Designing an antibody against a Thermincola Se/S carrier-like protein

The target is the putative Se/S carrier protein-like domain-containing protein from Thermincola, possibly just one domain of it.

Target sequence: MLQDIFNLTEFCVITFPNTQSALQAEKILTEEGAEFVLIPTPREISASCGLAVKCSRSNSERYLQILKAKRVPCGDTHYFNRPPRR

Starting antibody Fv, with each chain numbered sequentially: VH: QVHLVQSGSELKKPGASVKVSCKASGYTFTIVNYKWVRQAPGQGLEWMGWIRVSSGETAYAQGFTGRFVFSLDTSVDTAFLEISSLKTEDTGIYYCATMKVYKFFGLVRTTGGLDVWGRGTLVTVSS VL: QSVLTQPPSASGTPGQSVNISCSGSSSNIGREDVYWYQQLPGTAPKLLIYRNNKRLSGVPDRFSGSKSDTSASLAISGLRSEDEADYYCATRVILLSKDLFGGGTKLTVL

Predicted complex (target, then binder):
Amino acid sequence: MLQDIFNLTEFCVITFPNTQSALQAEKILTEEGAEFVLIPTPREISASCGLAVKCSRSNSERYLQILKAKRVPCGDTHYFNRPPRR
Amino acid sequence: QVHLVQSGSELKKPGASVKVSCKASGYTFTIVNYKWVRQAPGQGLEWMGWIRVSSGETAYAQGFTGRFVFSLDTSVDTAFLEISSLKTEDTGIYYCATMKVYKFFGLVRTTGGLDVWGRGTLVTVSS
Amino acid sequence: QSVLTQPPSASGTPGQSVNISCSGSSSNIGREDVYWYQQLPGTAPKLLIYRNNKRLSGVPDRFSGSKSDTSASLAISGLRSEDEADYYCATRVILLSKDLFGGGTKLTVL
């Protein structure tokens, strides 16, 4: 279940302008019962904050809507389709 | 294992007040909110609202915005529901519930649903 | 009147299968996850199915959930007498910080 988030082949990464916003997002998404993991921002992504939210692609719009409704500043959302690792 | 222990049954007259408690104990996860659910005799489940542990922020469903007050005492891990100016239509079982939240290595594990429930508190309002 | 509509009753015989429907709208089931709760007589509800189709630990695999468009369904195969209970679908409208319960379905095992 939760290990599946680390292994997703189709996922999104939500970035943030700073660490405070990333931690605020983690708190809000947790309180709303979201399924995600807080990760170091992937090196492929140029962002000012080293923390990002990884979640399934199917959840990305819902989670962005939660964060917008709670006035959490968000950066860009990046979509990935990676082959199964290893 | 989590137990939400609710206070005992209450028999009240119309116009009185009642305060139902919900004490959390024995848990190894984070509690982020408490939700309250009413069930009138022979009826279905009716969501009343929630209170957030971190801030005390509350939300009430329509129909529960007046005489119903949620509160917390975090020093004893207890949530409260207070109902003022009781009416006979307030008769029912009042449940507290929460979701389990586990955090480790940046990962947040939760079902998003109410996977822990108190046993309920029967409130009877009768003249 | 519940926003999530369930049939008020359902029945089956031991060993048979039953589906319990839950009808909503694009503003709830159409965009939010569905949860199913079981309430055995005289007890508090308990969570069976979360996030549309995932079973909580300890729930038998004869219980399954599904969702299509604005409707959801709880399927129970291999009915047993202990399945006689009330079943509620539920969802959240996250933008409104609001939870919704269906009206409940009383399942009788004949």
């Amino acid at each position: 279940m939760l290990q599946d988030i680390f292994n997703l082949t189709e996922f999104c990464v939500i970035t943030f302008p700073n660490t405070q916003s990333a931690l605020q997002a983690e708190k809000i998404l947790t309180e709303e019962g979201a399924e995600f993991v807080l990760i170091p921002t992937p090196r492929e992504i140029s962002a000012s904050c080293g923390l990002a939210v990884k979640c399934s692609r199917s959840n990305s719009e819902r989670y962005l809507q939660i964060l917008k409704a709670k006035r959490v500043p968000c950066g860009d959302t990046h979509y990935f389709n990676r082959p199964p690792r290893r | 294992q989590v137990h939400l222990v609710q206070s005992g049954s209450e028999l009240k007259k119309p116009g009185a007040s009642v305060k139902v408690s919900c004490k959390a104990s024995g848990y190894t996860f984070t509690i982020v909110n408490y939700k309250w659910v009413r069930q009138a005799p022979g009826q279905g489940l009716e969501w009343m609202g929630w209170i957030r542990v971190s801030s005390g922020e509350t939300a009430y469903a329509q129909g529960f915005t007046g005489r119903f007050v949620f509160s917390l005492d975090t020093s004893v891990d207890t949530a409260f529901l207070e109902i003022s100016s009781l009416k006979t239509e307030d008769t029912g079982i009042y449940y507290c519930a929460t979701m389990k939240v586990y955090k480790f290595f940046g990962l947040v594990r939760t079902t998003g649903g109410l996977d822990v429930w108190g046993r309920g508190t029967l409130v009877t309002v009768s003249s | 009147q519940s926003v999530l509509t369930q049939p008020p009753s359902a029945s089956g015989t031991p060993g048979q299968s039953v589906n319990i429907s839950c009808s909503g709208s694009s503003s709830n089931i159409g965009r939010e996850d569905v949860y199913w709760y079981q309430q055995l007589p005289g007890t508090a509800p308990k969570l069976l199915i979360y996030r549309n189709n995932k079973r909580l630990s300890g729930v038998p695999d004869r219980f399954s959930g599904s969702k299509s468009d604005t409707s959801a369904s709880l399927a129970i195969s291999g009915l047993r007498s202990e399945d006689e209970a009330d079943y509620y679908c539920a969802t959240r409208v996250i933008l409104l910080s609001k939870d919704l319960f269906g009206g409940g379905t009383k399942l009788t095992v004949l």

Every structure and binding outcome here is a computer prediction rather than a measurement.

1. What happens when heavy-chain CDR3 takes three mutations at once: L to W at position 107, T to S at position 110 and G to M at position 112? The result is a predicted loss, so the starting design remains the parent, the best design so far. W107 touches the same target residues as the leucine, F6 and V37, while S110 and M112 lie against target G33. Heavy-chain K103 loses its salt bridge to target E26, and light-chain R51 its hydrogen bond to the G33 backbone. Added bulk may disturb the fit, but no single mutation can be blamed.

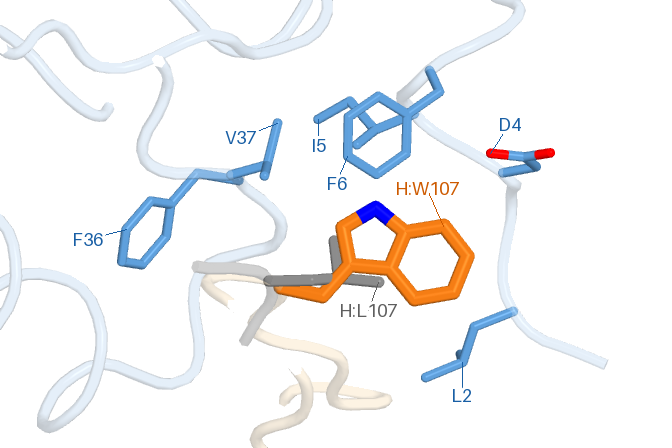
Heavy-chain L to W at position 107 near target F6, F36 and V37, with the old side chain gray, the new one orange and the target residues blue. Here and below, any dashes link polar atoms that lie close in one sampled model; the description keeps to bonds found in a majority of the models.

2. Does R to K at heavy-chain position 52, in CDR2, make a difference? It brings a predicted gain and is carried forward. Arginine forms salt bridges with both E31 and E32 on a target helix, whereas lysine pairs only with E31, and both sit near the like charge of target K70. Lysine may fit the space more comfortably, though the contacts alone do not explain the gain.

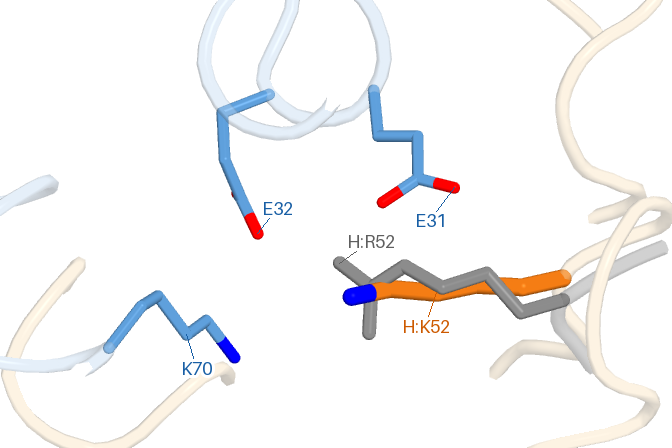
Heavy-chain R to K at position 52, with target E31, E32 and K70.

3. How about M to E at heavy-chain position 99 with I to T at light-chain position 94, one in each CDR3? The predicted loss is large, and the parent stays. In the parent, M99 rests on target G33, and I94 on target R62 and I66. The variant cannot be placed reliably on the target, so its contacts are unknown. Making two hydrophobic contact residues polar plausibly removes important packing, and the new glutamate may also be repelled by target E31 and E32.

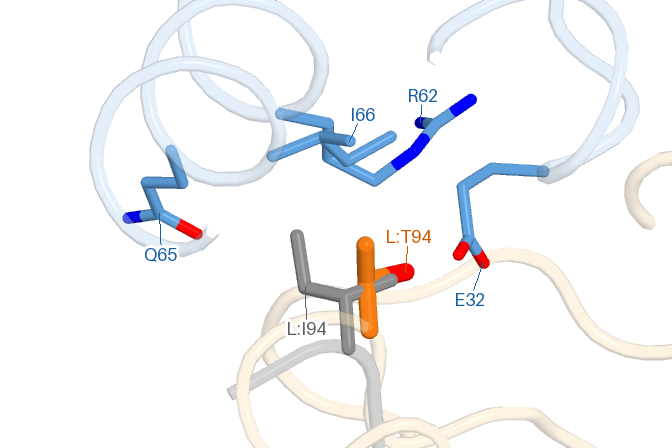
Light-chain I to T at position 94, overlaid on the parent's pose beside target E32, R62, Q65 and I66.

4. What would you expect from R to W at light-chain position 51, in CDR2? A predicted loss follows, and arginine is kept. Tryptophan still lies against target E35, but gives up the salt bridge to it and the hydrogen bond to the backbone of target G33. Those polar links to the target loop appear to be worth more than relief from the nearby positive charge of target R62.

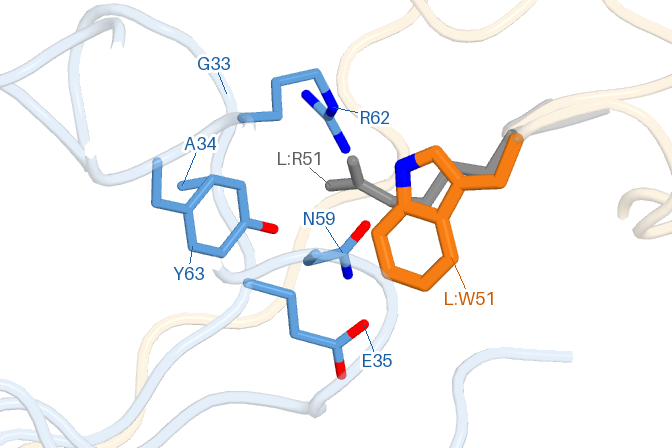
Light-chain R to W at position 51, with target G33, A34, E35 and R62.

5. And R to V at heavy-chain position 109, in CDR3? Predicted binding is essentially unchanged, so the parent stands. Valine touches target L2 just as arginine does, suggesting that this contact has no need of a charge. The salt bridge from heavy-chain K103 to target E26 also disappears, at no evident cost.

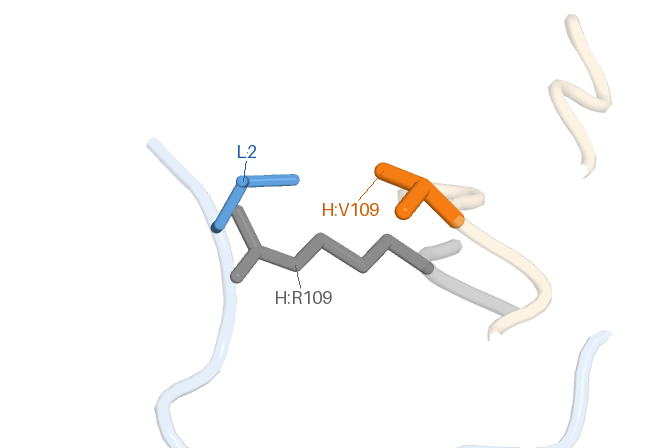
Heavy-chain R to V at position 109, beside target L2.

6. What comes of K to R at light-chain position 54, in CDR2? The prediction stays about level, and lysine remains. Arginine preserves the salt bridge to target E35 and adds packing and a hydrogen bond with target Q3. An extra hydrogen bond can earn little when it merely replaces one to water, which may be the case here.

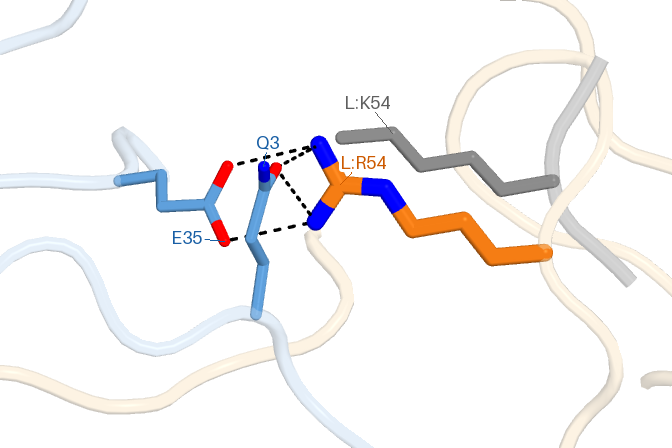
Light-chain K to R at position 54, with target Q3 and E35.

7. Suppose the heavy chain takes S to H at position 54 in CDR2 and R to W at position 109 in CDR3: which way does it go? Toward a predicted loss, and neither is kept. Histidine trades the serine's hydrogen bond to target E31 for one to target K27, while tryptophan covers target M1 as well as L2. Light-chain K54 picks up a salt bridge to target D4, but heavy-chain L107 leaves target F6 and heavy-chain K103 parts from target E26. The larger side chains may shift the loops, though their effects cannot be separated.

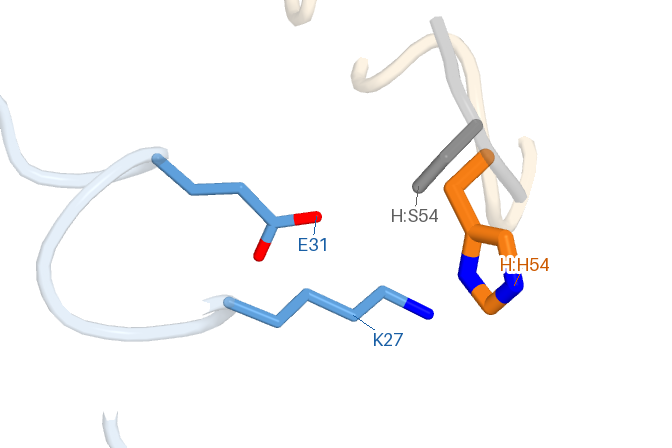
Heavy-chain S to H at position 54, with target K27 and E31.

8. How does the design respond to D to G at light-chain position 33, in CDR1? It shows a predicted loss, so aspartate stays. The aspartate forms a salt bridge with R62 on a target helix, which glycine hardly reaches. Losing that charge pair is the simplest explanation, although glycine could also loosen the antibody loop.

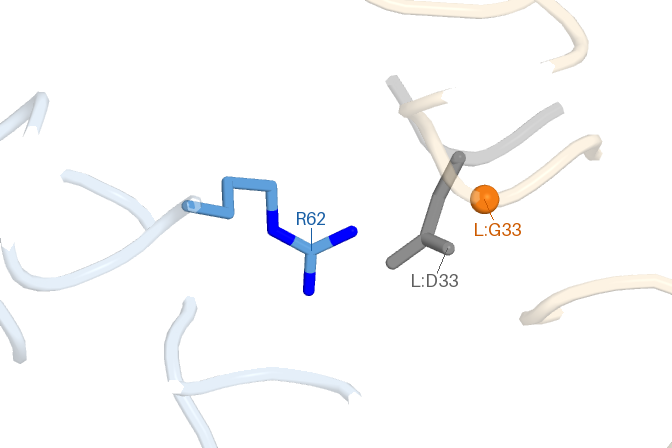
Light-chain D to G at position 33, beside target R62.

9. What of two CDR3 mutations, L to S at heavy-chain position 107 and S to K at light-chain position 97? Together they give a predicted loss and are dropped. S107 still meets target F6 and V37, but offers much less hydrophobic surface than leucine. At position 97, a serine that only grazes target K70 becomes a positive charge close to it. Poorer packing, repulsion or both could be responsible.

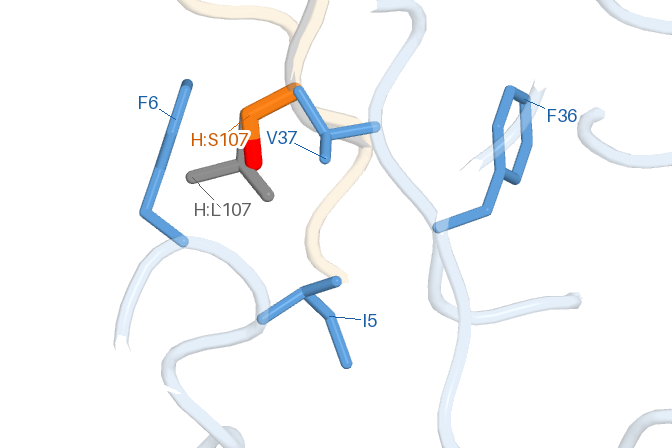
Heavy-chain L to S at position 107, with target I5, F6, F36 and V37.

10. Does T to I at heavy-chain position 111, in CDR3, matter? It does, as a predicted loss, and the parent is retained. Neither residue holds a consistent contact with the target, and the one new interaction is a hydrogen bond from heavy-chain R109 to the backbone of target M1. The contacts leave this result unexplained; perhaps threonine helps shape the loop.

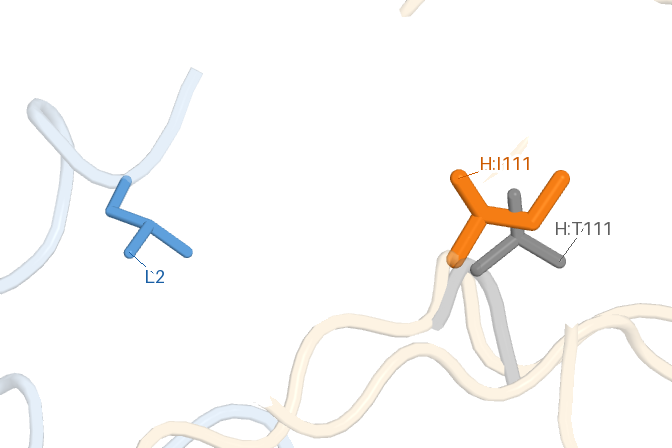
Heavy-chain T to I at position 111, shown with target L2.

11. What if S to R at heavy-chain position 54, M to R at heavy-chain position 99 and I to L at light-chain position 94 arrive together? The outcome is a predicted loss, and none is carried forward. R54 forms a salt bridge with target E31 and touches K27, and R99 bonds to the E31 backbone while staying against target G33. L94 keeps the contacts with target R62 and I66, and light-chain S97 adds a hydrogen bond to target E32. These contacts look favorable and do not account for the loss, which might reflect the cost of fitting two large charged groups into the interface.

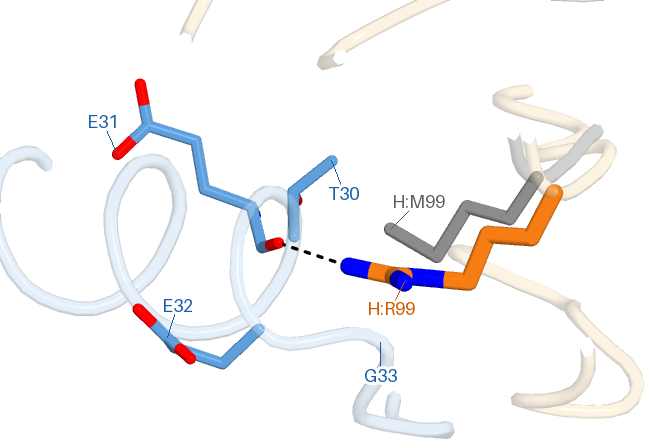
Heavy-chain M to R at position 99, with target T30, E31, E32 and G33.

12. Where does K to R at heavy-chain position 103, in CDR3, leave us? With no appreciable predicted change, and with the same parent. Arginine keeps the salt bridge to target E26 but lacks the lysine's contact with target T30. Either positive side chain seems to serve.

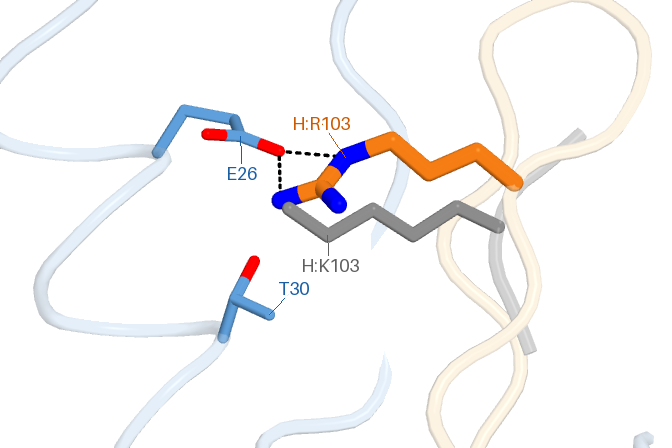
Heavy-chain K to R at position 103, with target E26 and T30.

13. Now what about V to A at heavy-chain position 101, in the same loop? This is a predicted loss, so valine stays. Both side chains only brush target T30, and the contacts offer little explanation. Valine's extra carbons may support the loop or fill space beside the target helix.

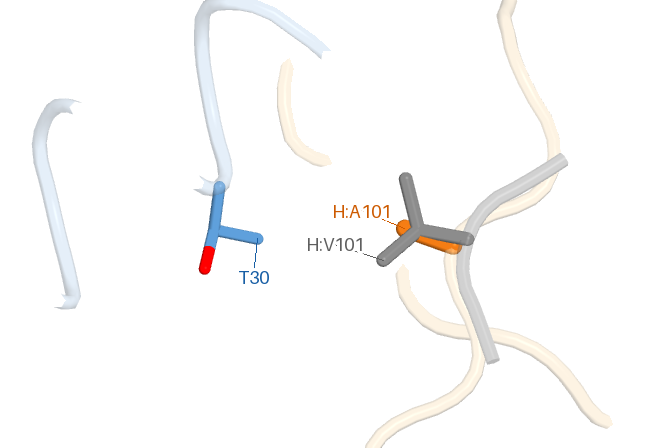
Heavy-chain V to A at position 101, beside target T30.

14. How do three CDR3 mutations fare together: Y to F at heavy-chain position 102, V to L at heavy-chain position 108 and I to M at light-chain position 94? They yield a predicted gain, and all enter the parent. Where isoleucine touches target R62 and I66, the flexible methionine settles among target E32, A34, Y63 and I66. F102 just reaches target M1, whereas the tyrosine has no lasting contact, and L108 keeps target T30 but leaves F36. Light-chain R51 and S97 add hydrogen bonds to the target's A34 backbone and to E32, respectively. Meanwhile heavy-chain K103, G106 and L107 lose their respective links to target E26, L38 and V37. A closer light-chain fit may outweigh those losses, but the credit belongs to the set.

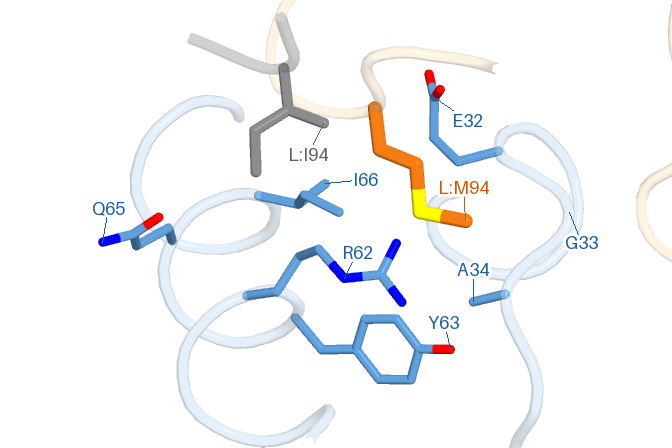
Light-chain I to M at position 94, with target E32, A34, R62, Y63 and I66.

15. What follows from V to I at position 101 and R to S at position 109, both in heavy-chain CDR3? A predicted gain, and the pair is kept. Isoleucine lies against target T30, as valine does in this parent, and serine touches target M1 in addition to L2. Heavy-chain L107 recovers target V37, while light-chain M94 slips off target A34. A benefit from more bulk at 101 would agree with the alanine result, but the smaller residue at 109 could equally help the loop settle.

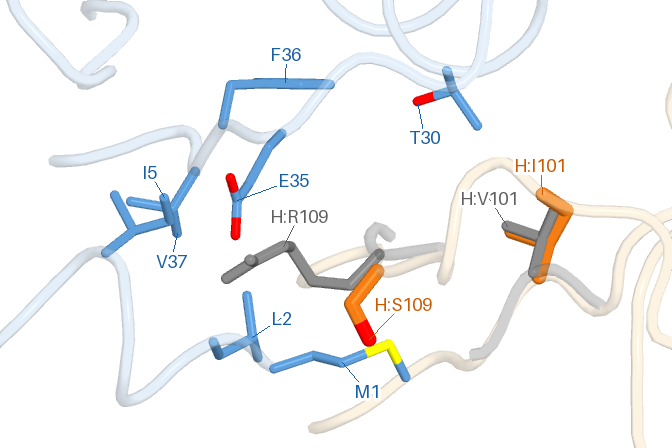
Heavy-chain V to I at position 101 and R to S at position 109, with target M1, L2, T30 and V37.

16. Does F to N at heavy-chain position 104, also in CDR3, shift anything? Predicted binding holds about steady, and the parent keeps phenylalanine. Either residue makes only glancing contact with target L2, which may be why such different chemistry is tolerated. Elsewhere, light-chain M94 regains target A34 and heavy-chain N33 loses its hydrogen bond to the backbone of target E31.

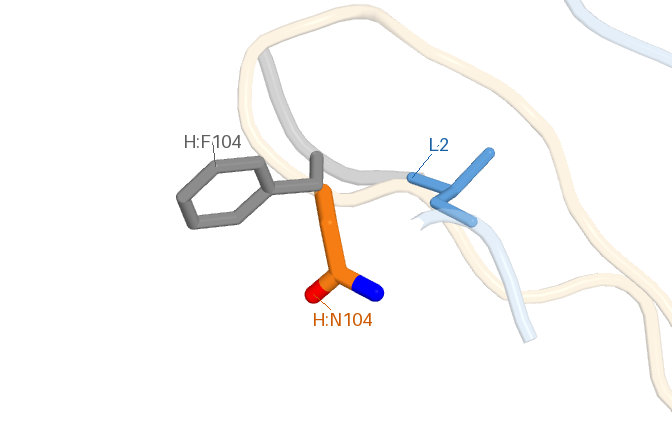
Heavy-chain F to N at position 104, beside target L2.

17. What does N to R at heavy-chain position 33, in CDR1, do? It produces a predicted gain and is adopted. Arginine preserves the asparagine's hydrogen bond to the backbone of target E31 and adds a salt bridge to target E32, so a long positive side chain appears to suit this acidic helix end. Light-chain M94 also picks up target A34 and R62, and light-chain L95 reaches target I66. Heavy-chain K52 is no longer close to the like charge of target K70, although heavy-chain T110 loses touch with target G33.

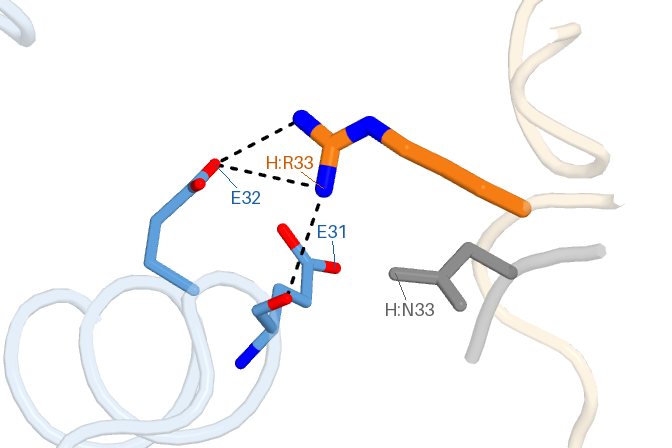
Heavy-chain N to R at position 33, with target E31 and E32.

The best design overall comes from trial 17 and shows a large predicted gain over the start, with a confidently modelled interface. It carries heavy-chain R33, K52, I101, F102, L108 and S109, along with light-chain M94.

Final sequence: VH: QVHLVQSGSELKKPGASVKVSCKASGYTFTIVRYKWVRQAPGQGLEWMGWIKVSSGETAYAQGFTGRFVFSLDTSVDTAFLEISSLKTEDTGIYYCATMKIFKFFGLLSTTGGLDVWGRGTLVTVSS VL: QSVLTQPPSASGTPGQSVNISCSGSSSNIGREDVYWYQQLPGTAPKLLIYRNNKRLSGVPDRFSGSKSDTSASLAISGLRSEDEADYYCATRVMLLSKDLFGGGTKLTVL

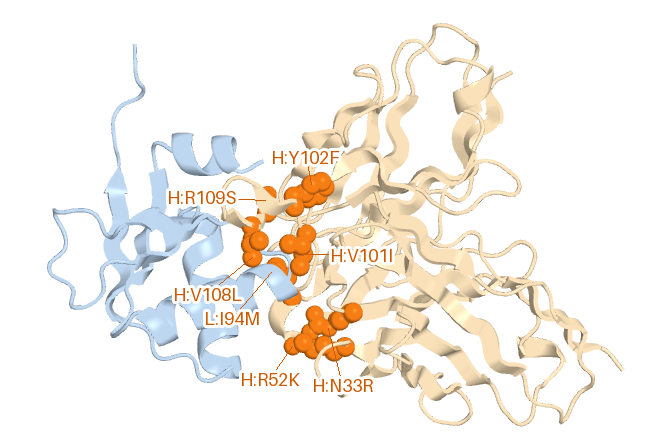
The whole final complex, with the target pale blue, the antibody pale orange and the side chains that differ from the start as orange spheres.

So what does this target want from a binder? The predictions favor well-placed charges: heavy-chain K52 and R33 against target E31 and E32, light-chain R51 along the target loop from G33 to E35, and lysine or arginine at light-chain 54 beside target E35. Near target R62 they favor acidic residues. Light-chain E32 makes that salt bridge in the final model, and replacing its neighbor D33 with glycine in an earlier parent is a predicted loss.

They also favor medium-sized hydrophobic side chains: heavy-chain M99 on target G33, heavy-chain I101 and L108 on target T30, and heavy-chain L107 on target L2, F6 and V37. Light-chain M94 and L95 cover the target helix around I66, while heavy-chain F102 and the small S109 meet the target's N-terminus. Several of these residues arrive in groups, so their individual worth is uncertain.

The predictions argue against tryptophan at light-chain 51, alanine at heavy-chain 101 and isoleucine at heavy-chain 111. On the weaker evidence of combined mutations, they also disfavor tryptophan or serine at heavy-chain 107, larger residues at heavy-chain 54 and lysine at light-chain 97. Above all, they disfavor making heavy-chain 99 and light-chain 94 polar together.